The surface this nanobody covers is a largely helical face of ribosome hibernation promoting factor from the Bacteroidota/Chlorobiota group, with nonpolar patches set among charged side chains. All structures and binding effects described here are computed, not measured.

Target: MKINITARKFKAHDTLKEFIEAEVSSLNKFTDEIMDADVILSFQNSTNSQKTAEIILKVPGQILTATETTDDFPKSVSAVVEKLNRQIQKLKTKRNNH

Starting nanobody: QVQLVESGGGLVQPGRSLRLSCAASGYFFRYARMAWYRQAPGKQRELVASISSFGRADYADSVKGRFTISRDNGKNTVYLQMNSLKPEDTAVYYCNVYGSSYWGQGTQVTVSS

The two are predicted to dock like this:
Amino acid sequence: MKINITARKFKAHDTLKEFIEAEVSSLNKFTDEIMDADVILSFQNSTNSQKTAEIILKVPGQILTATETTDDFPKSVSAVVEKLNRQIQKLKTKRNNH
Amino acid sequence: QVQLVESGGGLVQPGRSLRLSCAASGYFFRYARMAWYRQAPGKQRELVASISSFGRADYADSVKGRFTISRDNGKNTVYLQMNSLKPEDTAVYYCNVYGSSYWGQGTQVTVSS
């Protein structure tokens, strides 16, 4: 799985990048089909610390995406990964059904 | 820097219980997925259980129904409750930040008559 991290209008610290890579890589425990992951970090406004993470996963035949906004990038990333994990589990259940 | 320290291993009889603890330090503990692995002599290290920052747990089939992973974010600690222990559970148990190179030193669990 190839992981790309984009931080809009700021520079993400190496520790945050390391955390994101570990969390996104955790999705591999549920499937080996993820080809690419694009992680987009942004602020929703300039007066609040509203920190958005969007993650786009490319899997065979489709794209899975989720977004979360919280007061902290690690928190937002963790929430997005949890949403994507649920989408992956639903996809596996669907593929196992007729 | 992330540090992981396991404790709670020991020698127990089959059918008994042990609780392992992993004390973690690091900026991201409360948002990180945490895991327990084990490695028996002559075998590859295997994932035993993992827990998301939201408390959702996943288990290896060999331990489902017997082991429970939990976390206390206030104490930066992850636990593995091991019930109904069997000789095949004998291994060194390692704490890990899932998907990372951060590992504890391991704690020995021996299940023997």
């Amino acid at each position: 799985m190839k992981i790309n991290i984009t931080a809009r209008k700021f520079k993400a610290h190496d520790t945050l990048k390391e955390f994101i890579e570990a969390e996104v890589s955790s999705l591999n425990k549920f499937t080996d089909e993820i080809m690419d992951a694009d992680v987009i970090l942004s602020f929703q406004n300039s007066t609040n610390s509203q920190k958005t993470a969007e993650i786009i996963l490319k899997v065979p035949g489709q794209i899975l995406t989720a977004t979360e906004t919280t007061d902290d990038f690690p928190k937002s990333v963790s929430a997005v990964v949890e949403k994507l994990n649920r989408q992956i589990q639903k996809l596996k259940t669907k593929r196992n059904n007729h | 820097q992330v540090q992981l320290v396991e404790s709670g291993g020991g020698l127990v009889q089959p059918g008994r219980s042990l609780r392992l603890s992993c004390a973690a330090s690091g900026y991201f503990f409360r948002y990180a997925r945490m895991a327990w692995y084990r490695q028996a002599p002559g075998k590859q290290r295997e994932l035993v259980a993992s827990i998301s920052s939201f408390g959702r747990a996943d288990y290896a089939d060999s331990v489902k129904g017997r082991f429970t992973i939990s976390r206390d974010n206030g104490k930066n600690t992850v636990y593995l409750q091991m019930n109904s222990l069997k000789p095949e559970d004998t291994a060194v148990y390692y704490c890990n930040v899932y998907g990372s190179s951060y590992w504890g030193q391991g704690t020995q669990v021996t299940v023997s008559s």

Residues are numbered sequentially along each chain, not by an antibody scheme. Every mutation is in the nanobody, and each step is compared with the reference, the best design so far.

Step 1. What does Ser50Asp + Gly99Tyr do to the starting design?

Result: The variant comes out ahead in the prediction and becomes the reference. In CDR2, Ser50 only grazes the target's Lys29, whereas Asp50 forms a salt bridge with it, as the binder's Asp58 now does too. In CDR3, Gly99 brushes target Ala22, while Tyr99 rests against Ser25 and Ser26. Charge pairing, added surface or both could explain the gain.

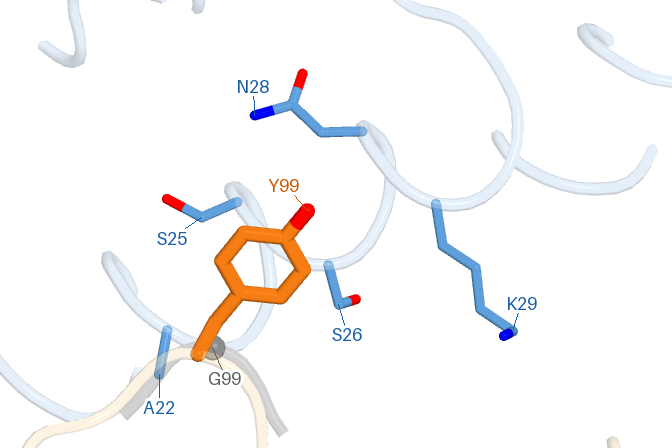
Gly99Tyr near target Ala22, Ser25, Ser26 and Lys29, with the old side chain gray, the new one orange and target residues blue. These views use one predicted model apiece and draw its polar contacts as dashes; the text counts only contacts that most of the models share.

Step 2. How does Tyr31Glu + Tyr98Ile fare?

Result: It is expected to be a much weaker binder, with no reliable pose. In the reference, CDR1's Tyr31 lies against target Phe19, Pro74 and Lys75, and CDR3's Tyr98 against Ser26 and Lys29. Either lost ring could be responsible.

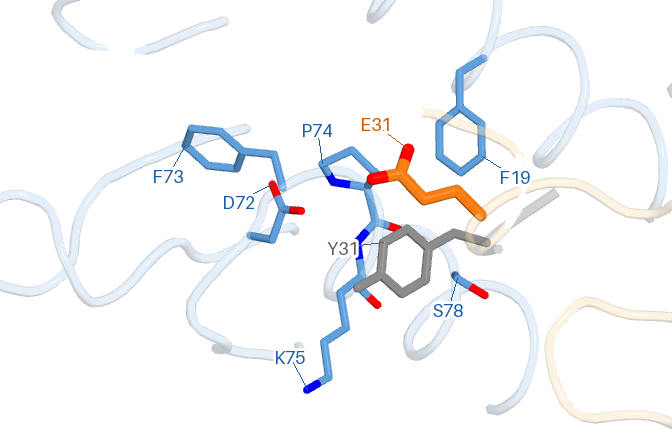
Tyr31Glu, overlaid on the reference pose, with target Phe19, Pro74, Lys75 and Ser78.

Step 3. What follows from Tyr27Lys + Arg56Val + Tyr102Leu?

Result: The prediction puts it far behind and cannot place it confidently. The original side chains all make polar links to the target: Tyr27 hydrogen-bonds to Asp72, Arg56 forms a salt bridge with Glu82, and Tyr102 hydrogen-bonds to Glu18. Valine and leucine cannot supply such links, though no single mutation can be blamed.

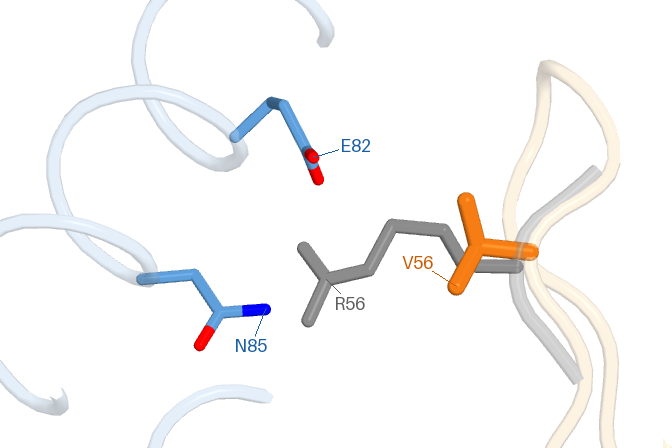
Arg56Val, overlaid on the reference pose, with target Glu82 and Asn85.

Step 4. What about Tyr31Leu alone?

Result: A much weaker binder is expected, and its placement is uncertain. Leucine is hydrophobic but shorter and branched, so it probably cannot match the flat ring's fit against target Phe19, Pro74 and Lys75.

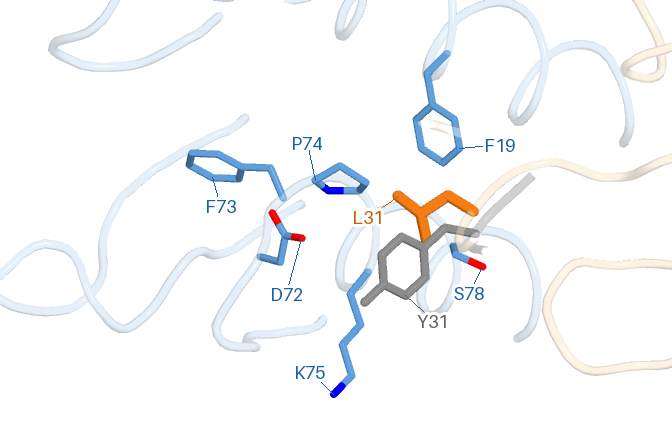
Tyr31Leu, overlaid on the reference pose, with target Phe19, Pro74, Lys75 and Ser78.

Step 5. Where does Asp50Glu + Phe54Ile land?

Result: It lands far behind in the prediction, without a dependable pose. Glutamate keeps the charge that pairs with target Lys29 but adds length. Isoleucine replaces a CDR2 ring that covers target Ser78, Ala79 and Glu82. Either change in shape might spoil the fit.

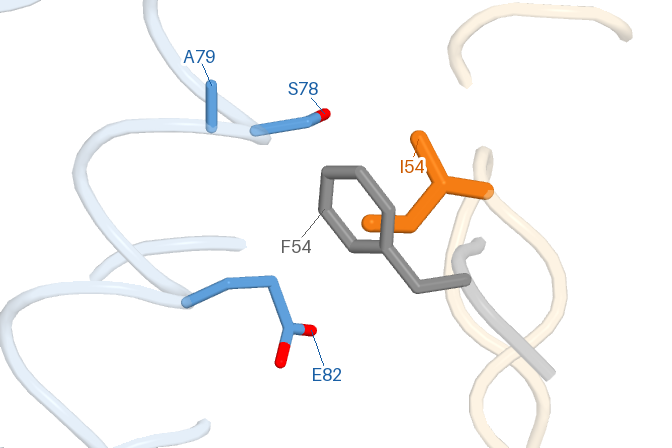
Phe54Ile with target Ser78, Ala79 and Glu82.

Step 6. How does Asp50Val + Ser53Ile + Tyr98Phe compare?

Result: This variant is expected to bind far more weakly, and no convincing pose emerges. Valine cannot keep Asp50's salt bridge to target Lys29, nor isoleucine Ser53's hydrogen bond to target Ser78. Phenylalanine retains the ring that meets target Ser26 and Lys29. The three effects cannot be separated here.

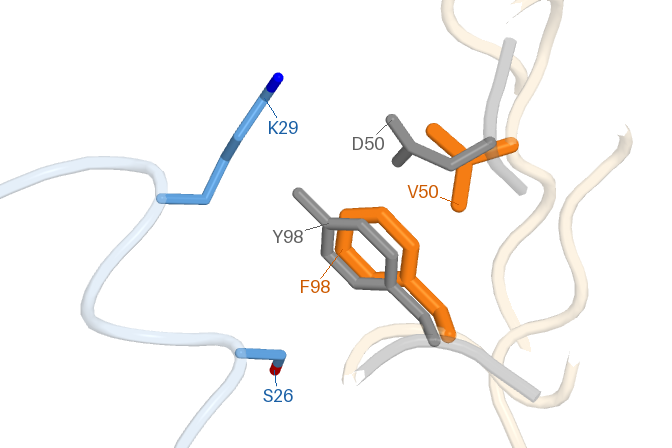
Tyr98Phe and Asp50Val with target Ser26 and Lys29.

Step 7. What happens with Tyr31Phe + Asp50Glu + Tyr99Ser?

Result: It comes out well behind in the prediction, again lacking a trustworthy pose. Position 31 loses its hydroxyl, the acid facing target Lys29 lengthens, and position 99 gives up the ring beside target Ser25 and Ser26. Asp50Glu is shared with step 5, which makes it a suspect, but it is never tested alone.

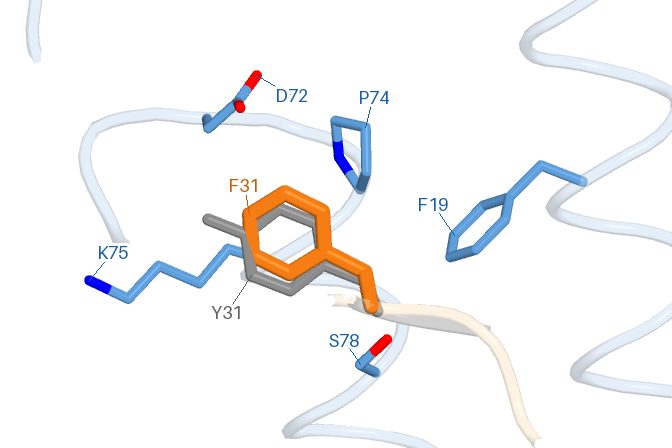
Tyr31Phe with target Phe19, Pro74, Lys75 and Ser78.

Step 8. What is the effect of Tyr31Asn?

Result: The design is expected to be a far weaker binder, with its position unresolved. Small, polar asparagine offers little surface to target Phe19 and Pro74. Together with step 4, this suggests that the site needs tyrosine's size and shape.

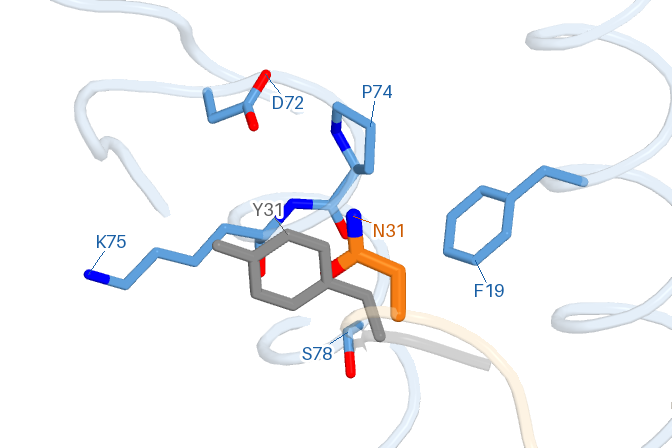
Tyr31Asn, overlaid on the reference pose, with target Phe19, Pro74, Lys75 and Ser78.

Step 9. And Tyr102Asn?

Result: It comes out behind in the prediction. Tyr102 in CDR3 hydrogen-bonds to target Glu18, while Asn102 makes no lasting contact. Asparagine can donate hydrogen bonds but is probably too short to reach.

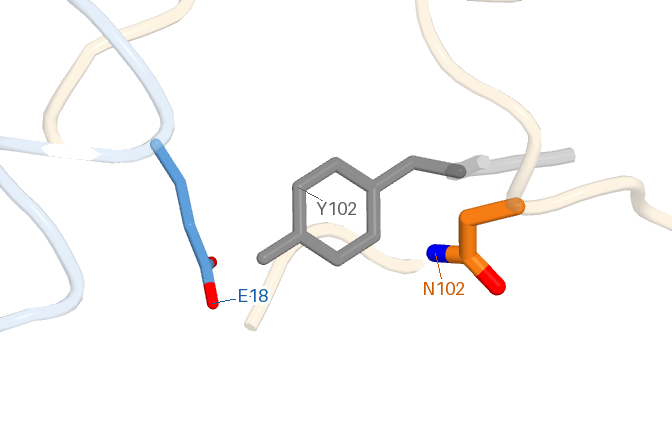
Tyr102Asn with target Glu18.

Step 10. What does Phe28Leu + Ala32His do?

Result: Much weaker binding is predicted, with no credible pose. In CDR1, Phe28 nestles among target Thr15, Leu16, Phe19 and Pro74, and Ala32 also touches Phe19. Leucine may underfill that patch, or histidine may crowd it.

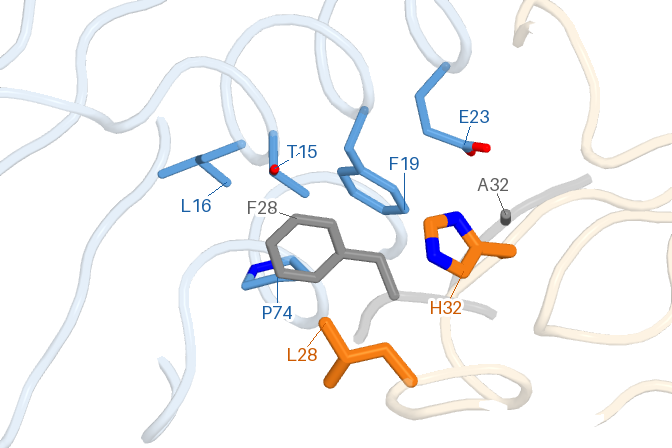
Phe28Leu and Ala32His with target Thr15, Leu16, Phe19, Glu23 and Pro74.

Step 11. How does Phe28Tyr + Arg30Glu fare?

Result: Expected to be a stronger binder, it becomes the reference. Tyr28 keeps the phenylalanine's contacts with target Thr15, Leu16, Phe19 and Pro74, and the binder's Tyr27 now leans on Thr15. Neither arginine nor glutamate at position 30 holds a steady contact. These modest differences do not clearly explain the gain.

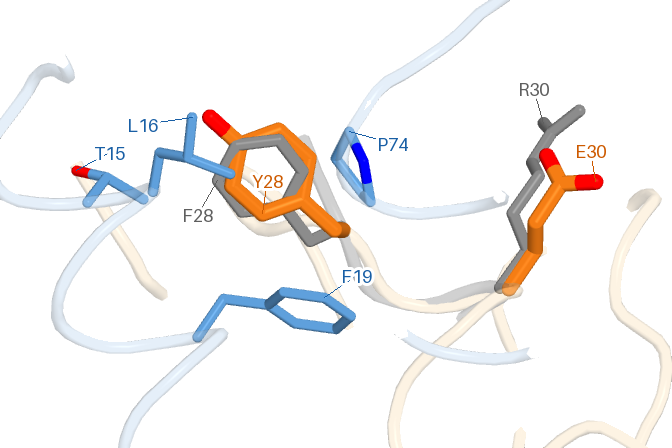
Phe28Tyr and Arg30Glu with target Thr15, Leu16, Phe19 and Pro74.

Step 12. What comes of Tyr98Asn + Tyr99Leu + Tyr102Lys?

Result: The variant falls far behind in the prediction. Position 98 moves from target Ser26 and Lys29 to Ala22 and Glu23, hydrogen-bonding to the latter. Leu99 meets Lys29 instead of Ala22, Ser25, Ser26 and Asn28, and Lys102 loses the link to target Glu18. The binder's Asp58 also loses its salt bridge to Lys29, and its Tyr27 leaves target Phe19. Removing these rings appears to rearrange the interface beyond CDR3.

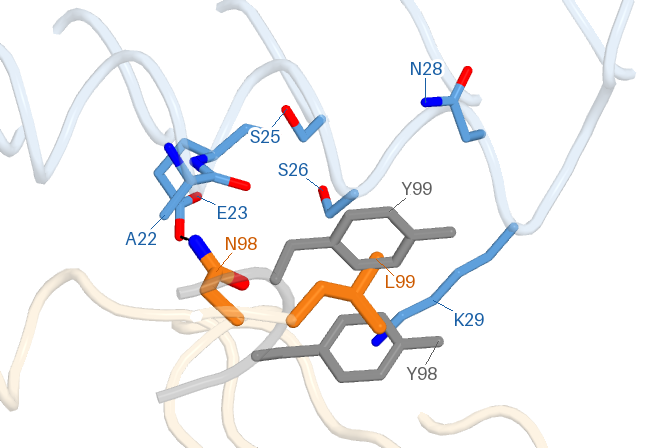
Tyr99Leu and Tyr98Asn with target Ala22, Glu23, Ser25, Ser26, Asn28 and Lys29.

Step 13. What does Tyr98Phe do by itself?

Result: It comes out ahead in the prediction and is the new reference. The ring still lies against target Ser26 and Lys29, and the binder's Tyr102 adds close contact with target Glu18. The hydroxyl has no evident partner, so removing it may avoid burying an unpaired polar group. In hindsight, step 6 more likely suffered from its other mutations.

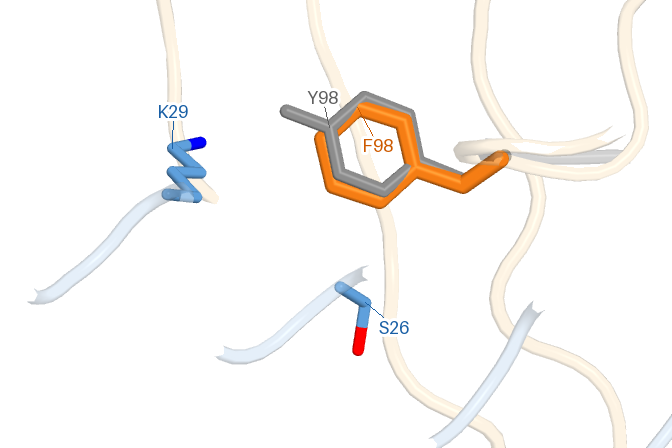
Tyr98Phe with target Ser26 and Lys29.

Step 14. How does Tyr28Leu + Arg33Lys + Tyr99Thr compare?

Result: The expectation is a much weaker binder, with no firm pose. Position 28 loses its ring at the target's Phe19 patch, as in step 10. Arg33's hydrogen bond to target Glu23 uses its backbone, so lysine could in principle keep it. Threonine lacks Tyr99's reach to the backbone of target Lys29. Leucine at 28 is a recurring suspect, but the cause is not isolated.

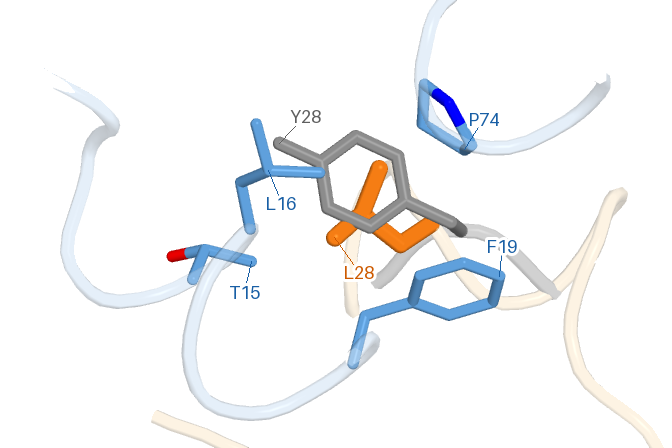
Tyr28Leu with target Thr15, Leu16, Phe19 and Pro74.

Step 15. What about Gly26Tyr + Tyr99Ser + Ser101Lys?

Result: This design is expected to be a stronger binder and takes over as the reference. Lys101 forms a salt bridge with target Glu18, where serine had no steady contact. Ser99 sits against target Ala22 and Ser25, giving up tyrosine's wider contacts. In CDR1, Tyr26 only skims target Phe19, much as glycine skimmed Thr15.

Elsewhere, Tyr28 gains hydrogen bonds to target Thr15 and the Leu16 backbone, and Tyr31's backbone bonds to target Ser78. Tyr27 leaves target Phe19, and Tyr102 lies less snugly against Glu18. The new polar links may contribute, but credit belongs to the whole set.

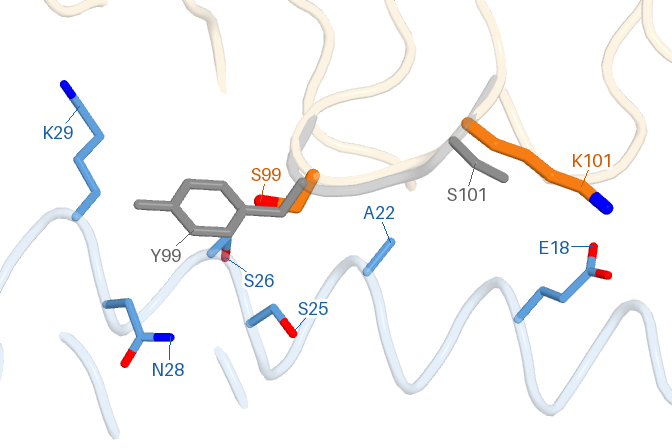
Tyr99Ser and Ser101Lys with target Glu18, Ala22, Ser25, Ser26, Asn28 and Lys29.

Step 16. Where does Tyr28Phe + Ser99Gly + Ser100Thr land?

Result: It comes out about level in the prediction, so the reference stays. Phe28 keeps the ring contacts but loses both hydrogen bonds, and Gly99 and Thr100 merely brush target Ala22. Lys101's salt bridge and Tyr31's backbone bond also disappear. Possibly in compensation, Tyr102 settles against target Glu18, and Arg56 is no longer close to the like-charged target Arg86.

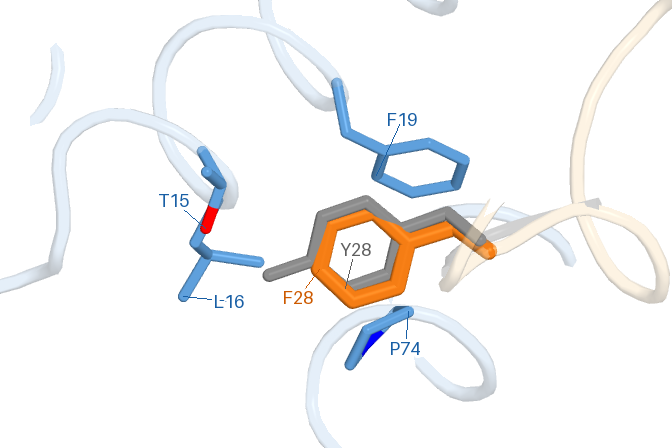
Tyr28Phe with target Thr15, Leu16, Phe19 and Pro74.

The best design overall is that of step 15, carrying Gly26Tyr + Phe28Tyr + Arg30Glu + Ser50Asp + Tyr98Phe + Gly99Ser + Ser101Lys. It comes out far ahead of the start in the prediction, with a confidently modelled interface.

Final nanobody: QVQLVESGGGLVQPGRSLRLSCAASYYYFEYARMAWYRQAPGKQRELVADISSFGRADYADSVKGRFTISRDNGKNTVYLQMNSLKPEDTAVYYCNVFSSKYWGQGTQVTVSS

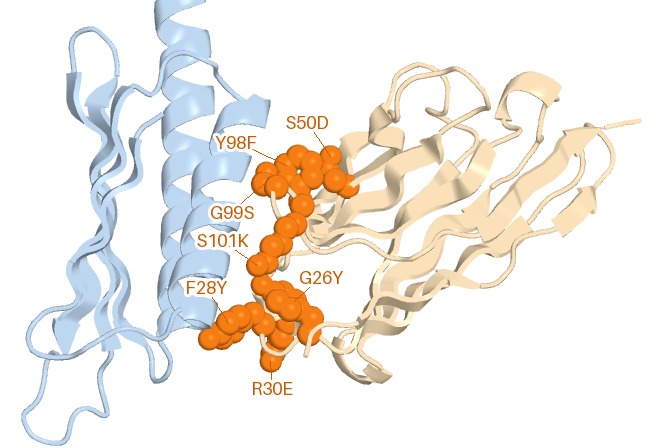
The final complex, with the target pale blue, the binder pale orange and side chains that differ from the start as orange spheres.

For this target, the predictions favor aromatic CDR1 residues over its Phe19 and Pro74 patch: tyrosine at binder position 31 and tyrosine or phenylalanine at 28. They favor Phe98 against target Ser26 and Lys29, and a long hydrogen-bond donor, Tyr102, toward target Glu18. The best design also pairs charges, with Asp50 and Asp58 at target Lys29, Arg56 at Glu82 and Lys101 at Glu18, while its Ser53 and Phe54 cover the area around target Ser78. These latter roles are never tested singly, and the Lys101 bridge appears dispensable. Binder position 99 accepts large or small side chains, depending on its neighbors.

The predictions most clearly disfavor leucine or asparagine at binder position 31 and asparagine at 102. On evidence from combined mutations only, they also argue against nonaromatic residues at 28, 54 and 98, and against replacing Asp50 with glutamate or valine.